The binder in this run came to cover a patch of bacterial enterobactin synthase component B made up mostly of loops, with a few adjoining helical residues. The binder was a nanobody with three variable loops, CDR1, CDR2 and CDR3.

Target sequence: MKKGKSHDKVRYAFLVCDMLNDFVKEGAALEVPRARTIIGNMKKELKKARKNRIPVIYCCDAHKNSDPEFNLWPRHAVRGTDGALVIEQLRPQKRDYRVQKTSYSCFYKTSLDRILKKLGITHVIITGVVTNICVLYTAADAYMRGYKIVVPDHCVAALTIREHQFALQQMKRIFHANVISVL

Starting nanobody: QVQLQESGGGLVQAGGSLRLSCTTSGRISSTYSISWFRQAPGEEREFVGAIQWSGKRTYYADSVKGRFTISRDNAKNTFYLQMNSLKTEDTAVYYCAASRGMGSYRPSAYDYWGQGTQVTVSS

In silico complex, binder last:
């Protein structure tokens, strides 16, 4: 008979999704204008996370030029280009974990689950862009793997308010995410 | 709601030029993706090109790159497809399409479609 260990110490990881030049900068290939509105909030929350020794994991699109995704989307976040770099304001630190992905979920065909398990993580704080794409599907995968989910709504952004609000409700209602306005 | 109407299609000799217009009604927000598609008889709709919702970037299918140019006039709620150096394989019905969210190169990503305008390129 398998017993859960949910009474053990809560251990958070802070996930930063796709805060890349190609999504955030004005005029970028897949610009999400609302992403610029969350930068200040993310800087504050990252500072708090690091002060409390919460592991920070950057999960970033990283495509080859030949990636078949470019049959569906404009070229973006190509390895070795400026567009694939995290924005300067949120620059990863040496101790931070980095995960490269080629699809929407940060878990899909990546080392993320192995990193989280090695660190003993129970709760994943999911931030970044896009709320109804990378963030939503990462939350879905986290839920199905038994992680508890926290989504600070001031640290996620989508192209439209409608898509953003739908994704937050979906994560809250279906994945039982703790959607909060203050972390 | 967004309504789209294409115009400017017609018959043109190979090597010639034609400019298509896509007039929109209703409010187009800065978050709408606007794209041109085309459909030859018996084929699926294929992506021709798009203008990013910010208006700062345009994207084109490889088959038309260098020959076609997309532009917009926000004051007139109009998008244009300038087609130069036309080839017989460019013969198709041309559609403009809009999506409220991020649009991909797939027709399924678009919520609003015009009726289409026929372009025929004769040899």
């Amino acid at each position: 008979m398998k017993k859960g260990k949910s009474h053990d110490k809560v251990r958070y990881a802070f996930l930063v999704c796709d805060m890349l030049n190609d999504f955030v900068k004005e005029g970028a290939a897949l610009e999400v204008p609302r992403a610029r509105t969350i930068i200040g909030n993310m800087k504050k929350e990252l500072k708090k996370a690091r002060k409390n020794r919460i592991p920070v994991i950057y999960c970033c699109d990283a495509h080859k030029n030949s990636d078949p995704e470019f049959n569906l989307w404009p070229r973006h976040a190509v390895r070795g280009t400026d567009g694939a770099l995290v924005i300067e304001q949120l620059r990863p630190q040496k101790r931070d974990y980095r995960v490269q992905k080629t699809s929407y979920s940060c878990f899909y065909k990546t080392s993320l689950d192995r990193i989280l398990k090695k660190l003993g993580i129970t709760h994943v704080i999911i931030t970044g862009v896009v709320t109804n794409i990378c963030v939503l599907y990462t939350a879905a995968d986290a839920y199905m793997r038994g992680y508890k989910i926290v989504v600070p709504d001031h640290c996620v952004a989508a192209l439209t308010i409608r898509e953003h609000q739908f994704a937050l409700q979906q994560m809250k209602r279906i994945f039982h995410a703790n959607v909060i306005s203050v972390l | 709601q967004v309504q789209l109407q294409e115009s400017g299609g017609g018959l043109v000799q190979a090597g010639g030029s034609l400019r298509l217009s896509c007039t929109t009604s209703g409010r187009i927000s800065s978050t709408y993706s606007i794209s041109w598609f085309r459909q030859a008889p018996g084929e699926e709709r294929e992506f021709v090109g798009a203008i990013q919702w910010s208006g700062k970037r345009t994207y084109y299918a490889d088959s038309v790159k260098g020959r076609f140019t997309i532009s917009r006039d926000n004051a007139k709620n109009t998008f244009y497809l300038q087609m130069n150096s036309l080839k017989t394989e460019d013969t198709a019905v041309y559609y403009c399409a809009a999506s409220r969210g991020m649009g991909s190169y797939r027709p399924s990503a678009y919520d609003y479609w015009g009726q289409g305008t026929q372009v025929t390129v004769s040899s």

Every structure and binding outcome described here was computed rather than measured. Residues are numbered sequentially along each chain, not by an antibody scheme. The starting nanobody could not be placed on the target with confidence.

## Mutant 1

With arginine in place of Gln52 in CDR2, and phenylalanine in place of Met102 and proline in place of Gly103 in CDR3, predicted affinity moved upward from the start. A defined interface appeared: Arg52 hydrogen-bonded to the backbone of target Glu31, Phe102 settled among target Leu30, Val32, Trp73 and Leu159, and Pro103 rested on target Pro74. An aromatic ring plausibly suited that hydrophobic cluster, though no single replacement could be credited. All three were carried forward.

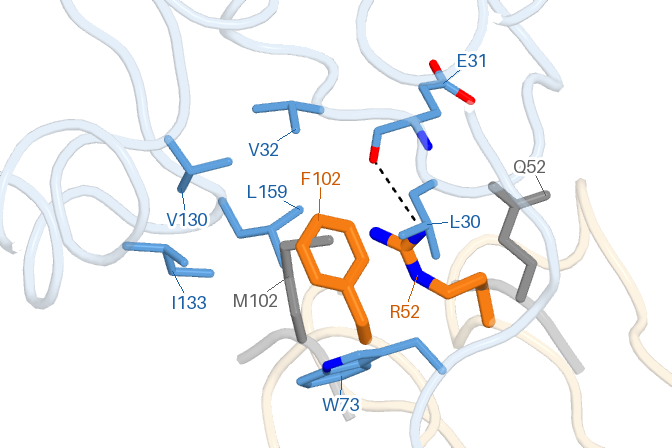
Phenylalanine in place of Met102 and arginine in place of Gln52, with old side chains gray, new ones orange, and target residues including Leu30, Glu31 and Trp73 blue. Throughout, dashed lines are the polar contacts of just the one model drawn; only those that persist from model to model count as bonds in the text.

## Mutant 2

With isoleucine in place of Ser104 in CDR3, the modelled interaction was greatly strengthened. Serine had hydrogen-bonded to the backbone of target Leu72, whereas isoleucine lay against target Leu72 and Trp73. Covering these nonpolar residues apparently outweighed losing both that bond and the contact of binder Tyr105 with target Phe70. Ile104 was kept.

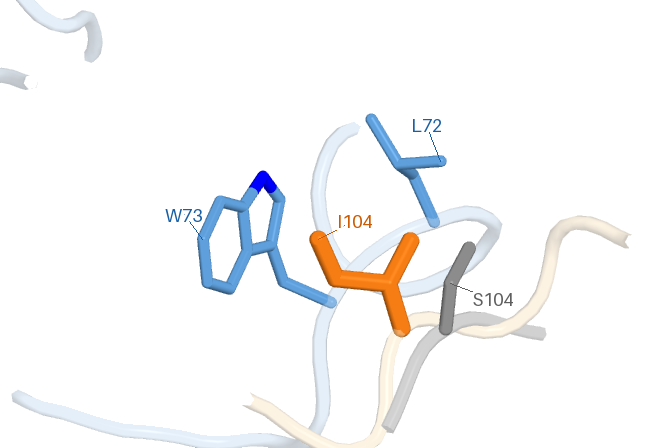
Isoleucine in place of Ser104, beside target Leu72 and Trp73.

## Mutant 3

This mutant had threonine in place of Ile28 (CDR1), phenylalanine in place of Tyr59 (CDR2), and alanine in place of Arg100 and phenylalanine in place of Tyr105 (CDR3). Its predicted binding was better than that of the best design so far.

Position 28 made no lasting contact either way, and Ala100 only grazed target Leu159 and Thr160, where arginine had leaned on the latter. Phe59 traded a hydrogen bond to the backbone of target Ala29 for packing against it. Phe105 lost target Asn71 but kept its backbone bond to target Leu72 and its packing from there to Pro74. Binder Arg57 also gained contact with target Ala28. The contacts did not single out a cause, and all four replacements were kept.

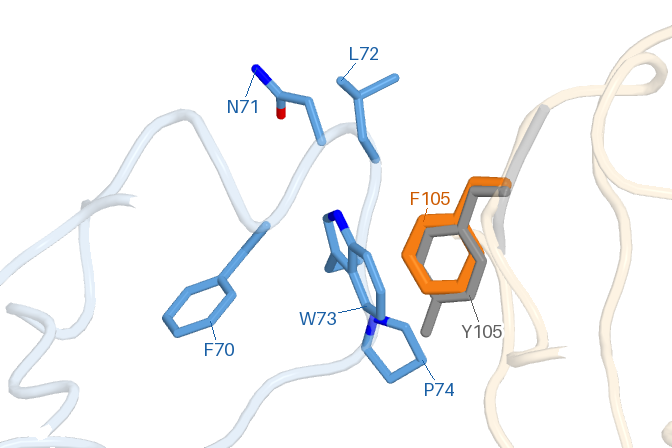
Phenylalanine in place of Tyr105, beside target Phe70 through Pro74.

## Mutant 4

With glutamine in place of Ala100, proline in place of Ile104 and tyrosine in place of Phe105, predicted affinity moved sharply downward. No reliable complex was modelled, and mutant 3 stood. Earlier designs had docked with Tyr105 and a long side chain at 100, so suspicion fell on proline, which may have bent the loop away from target Trp73.

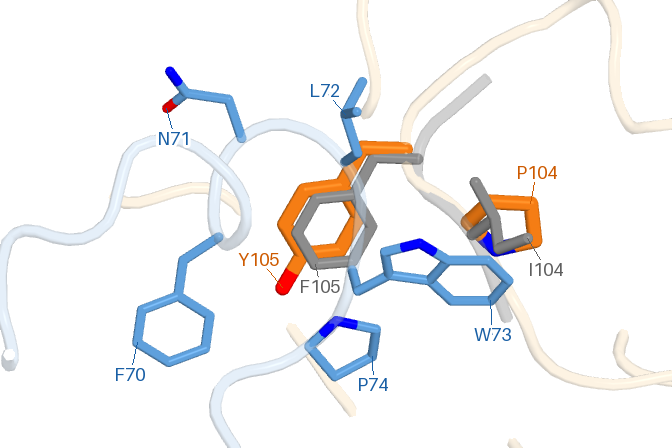
Tyrosine in place of Phe105 and proline in place of Ile104, with target Phe70 through Pro74.

## Mutant 5

With tyrosine in place of Arg52, aspartate in place of Arg57, isoleucine in place of Phe102 and leucine in place of Arg106, the computed interaction was greatly weakened. The binder no longer docked convincingly, and the set was dropped. The two CDR2 arginines had hydrogen-bonded to the target backbone at Gly27, Ala29 and Glu31, and Arg106 had touched target Leu72. Removing those donors along with the Phe102 ring probably loosened several anchors at once.

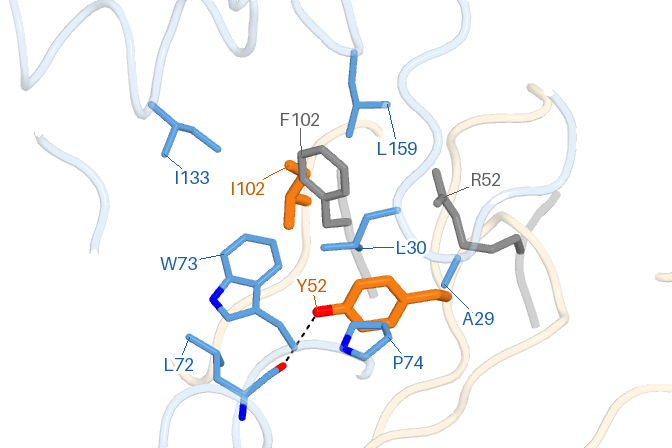
Isoleucine in place of Phe102 and tyrosine in place of Arg52, with target Ala29, Leu30, Trp73 and Leu159.

## Mutant 6

With arginine in place of Trp53, serine in place of Gly101, leucine in place of Phe102 and tyrosine in place of Phe105, predicted binding was far worse than that of the best design so far. In CDR2, Arg53 gave up tryptophan's packing on target Glu31 and Pro33. Leu102 no longer reached target Leu30, Val130 or Ile133, while Tyr105 kept the existing contacts. New hydrogen bonds, including one from Ser101 to target Glu163, apparently could not compensate. Nothing was kept.

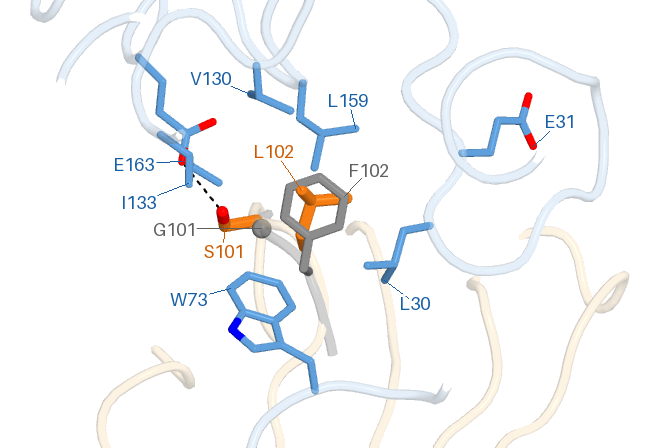
Leucine in place of Phe102 and serine in place of Gly101, with target Leu30, Trp73, Leu159 and Glu163.

## Mutant 7

With tryptophan in place of Phe102, predicted affinity moved downward. The larger ring touched the same hydrophobic residues and added hydrogen bonds to the backbone of target Leu30 and Glu31, while binder Arg57 lost target Ala28. These contacts did not readily explain the decline, though the extra bulk may have fitted less comfortably. Phenylalanine stayed.

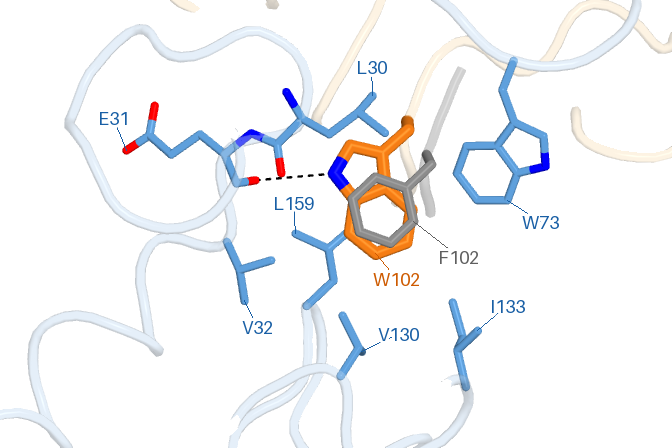
Tryptophan in place of Phe102, with target Leu30, Glu31, Val32 and Trp73.

## Mutant 8

With isoleucine in place of Phe102, tyrosine in place of Pro103 and tyrosine in place of Phe105, the modelled interaction was greatly weakened. No dependable placement emerged, and the set was discarded. Losing the ring in the target's hydrophobic cluster, the rigid proline beside it, or both seemed a likelier cause than restoring Tyr105.

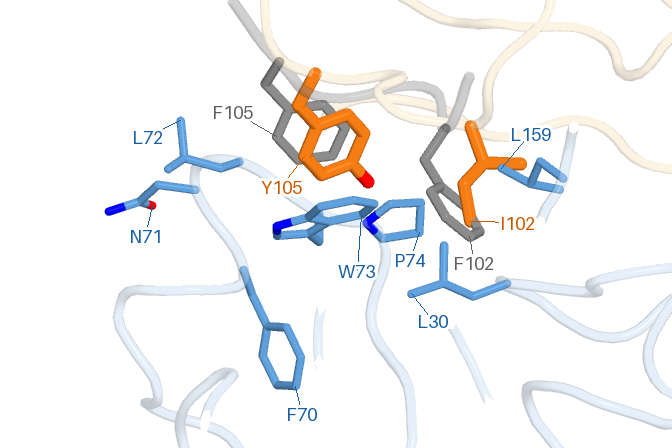
Isoleucine in place of Phe102 and tyrosine in place of Phe105, with target Leu30, Leu72, Trp73 and Leu159.

## Mutant 9

With threonine in place of Ser33 in CDR1, predicted binding was better than that of the best design so far. Neither residue touched the target consistently, but binder Trp53 gained contact with target Leu159, and binder Pro103 sat more firmly on target Pro74. The added methyl group may have helped position the neighbouring loops. Thr33 was carried forward.

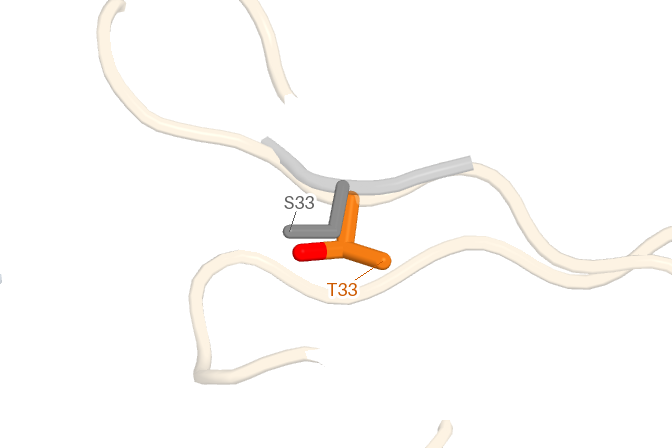
Threonine in place of Ser33, with no target residue near enough to be drawn.

## Mutant 10

With tryptophan in place of Pro103, predicted affinity moved steeply downward. Tryptophan still touched target Pro74 but lost target Leu30, and binder Arg52, Trp53 and Arg57 lost their packing on target Leu30, Leu159 and Ala28, respectively. The spread of losses suggested that the bulky ring disturbed the seating of CDR2 as well. Proline stayed.

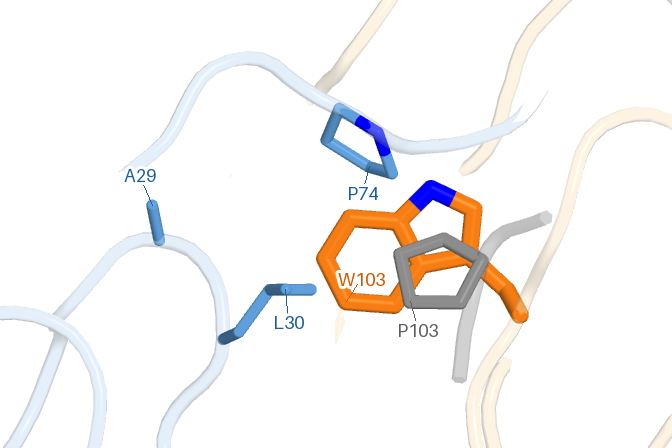
Tryptophan in place of Pro103, with target Ala29, Leu30 and Pro74.

## Mutant 11

With tyrosine in place of Arg52, glycine in place of Pro103, valine in place of Ile104 and threonine in place of Phe105, the computed interaction was greatly weakened. Tyr52 offered packing but lost arginine's bonds to the backbone of target Ala29 and Glu31. Gly103 only brushed target Pro74, while Val104 still covered target Trp73. Thr105 gained a bond to the backbone of target Asn71 but surrendered the ring's packing. Several losses probably added up, and the set was dropped.

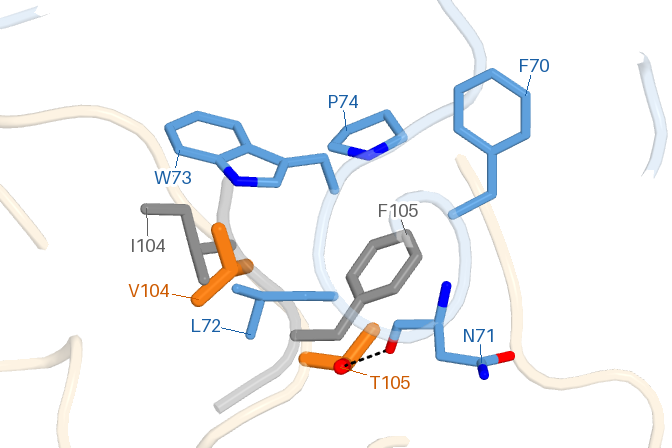
Threonine in place of Phe105 and valine in place of Ile104, with target Phe70 through Pro74.

## Mutant 12

With leucine in place of Ile104, predicted binding was on par with that of the best design so far. Leucine kept the contact with target Trp73 and also reached target Leu72, suggesting that nonpolar character mattered more here than exact branching. Isoleucine was retained.

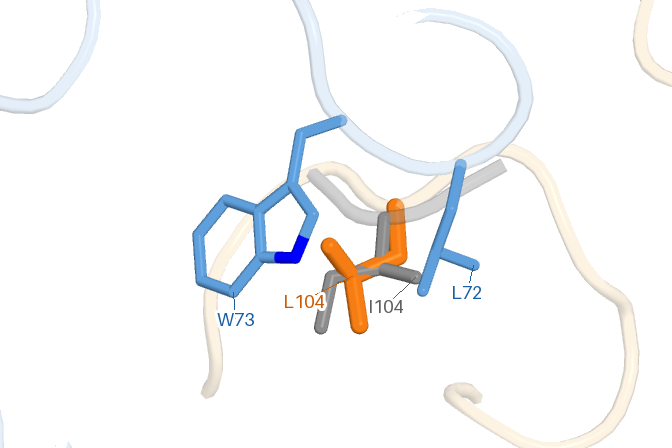
Leucine in place of Ile104, beside target Leu72 and Trp73.

## Mutant 13

With arginine in place of Trp53, leucine in place of Phe102, glycine in place of Pro103 and tyrosine in place of Phe105, predicted affinity moved far downward. Arg53 made no lasting contact, Leu102 held only target Leu30 and Leu159, and Gly103 merely grazed target Trp73. Tyr105 lacked the backbone bond to target Leu72, although tyrosine had made it before, which hinted at a shifted loop. None of these was kept.

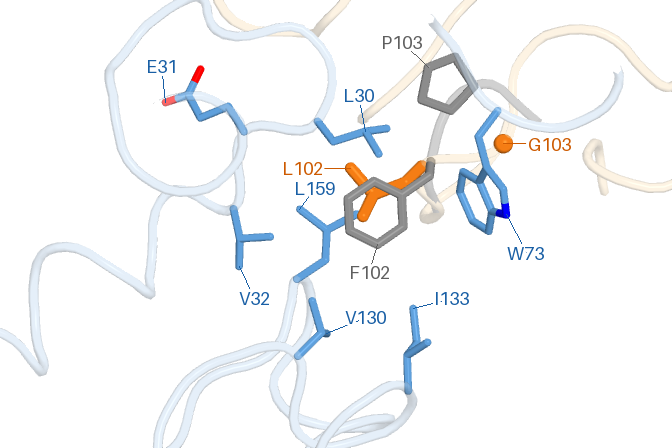
Leucine in place of Phe102 and glycine in place of Pro103, with target Leu30, Val32, Trp73 and Leu159.

## Mutant 14

With lysine in place of Arg52, valine in place of Arg57, leucine in place of Phe105 and glutamate in place of Arg106, the modelled interaction was greatly weakened. Lys52 still bonded to the target backbone at Glu31 but not at Ala29, Val57 reached only target Gly27, and Glu106 lost the bond to the backbone of target Asn71. Leu105 maintained that position's contacts, but binder Trp53 lost its packing. Arginine's reach and multiple donors were plausibly missed, and the set was discarded.

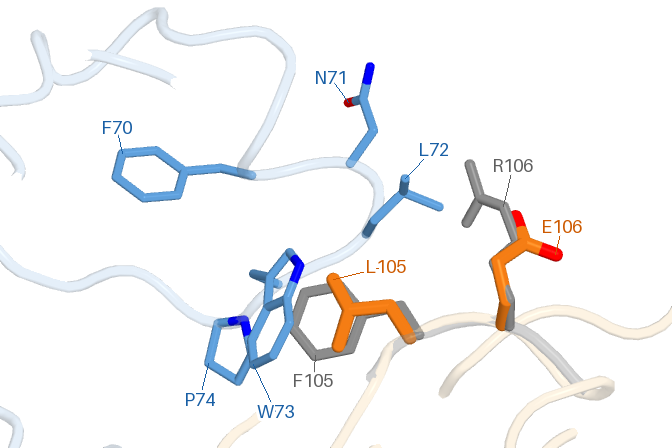
Leucine in place of Phe105 and glutamate in place of Arg106, with target Phe70 through Pro74.

## Mutant 15

With glycine in place of Pro103, predicted binding was far worse than that of the best design so far. Proline's contacts with target Leu30 and Pro74 vanished, and binder Arg52 also came off Leu30. A new salt bridge between binder Lys56 and target Glu26 did not make up the difference. Proline, which likely supplied both compact packing and loop stiffness, was retained.

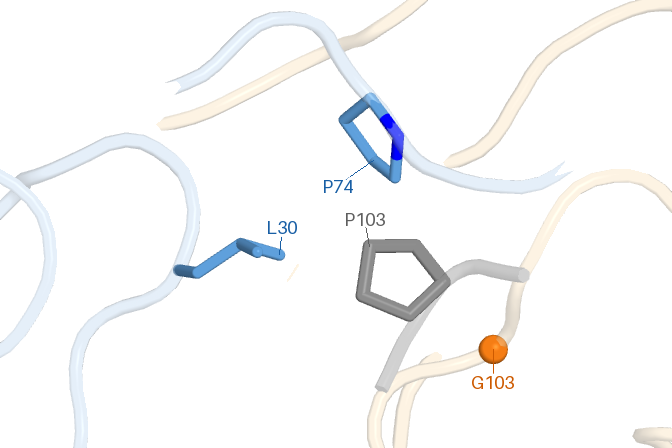
Glycine in place of Pro103, with target Leu30 and Pro74.

## The final design and what the predictions favored

Mutant 9 was the best overall, with predicted binding far better than that of the start. It combined the replacements from mutants 1, 2, 3 and 9 in a confidently modelled interface.

Final sequence: QVQLQESGGGLVQAGGSLRLSCTTSGRTSSTYTISWFRQAPGEEREFVGAIRWSGKRTFYADSVKGRFTISRDNAKNTFYLQMNSLKTEDTAVYYCAASAGFPIFRPSAYDYWGQGTQVTVSS

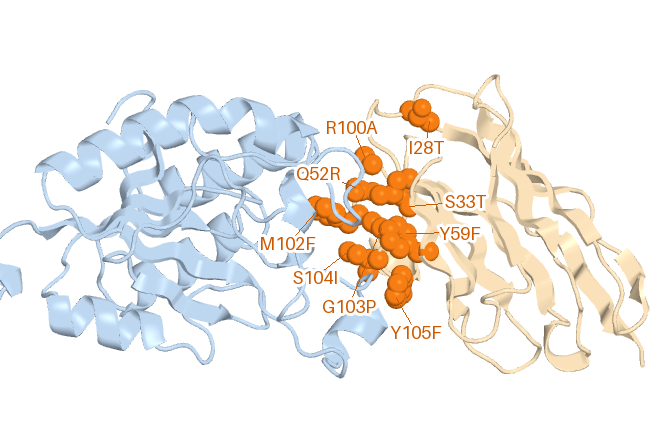
The whole final complex, with the target pale blue, the binder pale orange and side chains that differ from the start as orange spheres.

The predictions favored a hydrophobic run in CDR3. Phenylalanine at 102 sat among target Leu30, Val32, Trp73, Val130, Ile133 and Leu159, followed by proline at 103 and isoleucine or leucine at 104. Phe105 covered target Leu72 through Pro74 and made a backbone hydrogen bond there.

Around this core, the favored design used arginines at 52 and 106 to bond to the target backbone, Arg57 to lie along target Gly27 through Ala29, and aromatic rings at 53 and 59 against target Pro33 and Pro74, respectively. These positions, like 105, were only changed in groups, so their individual worth remained uncertain. Binder Thr33 helped without a steady contact of its own.

The predictions disfavored tryptophan at 102, glycine or tryptophan at 103, and every combination that removed Phe102, Trp53 or the interface arginines. Extra polar contacts did not rescue any mutant that gave up this core packing.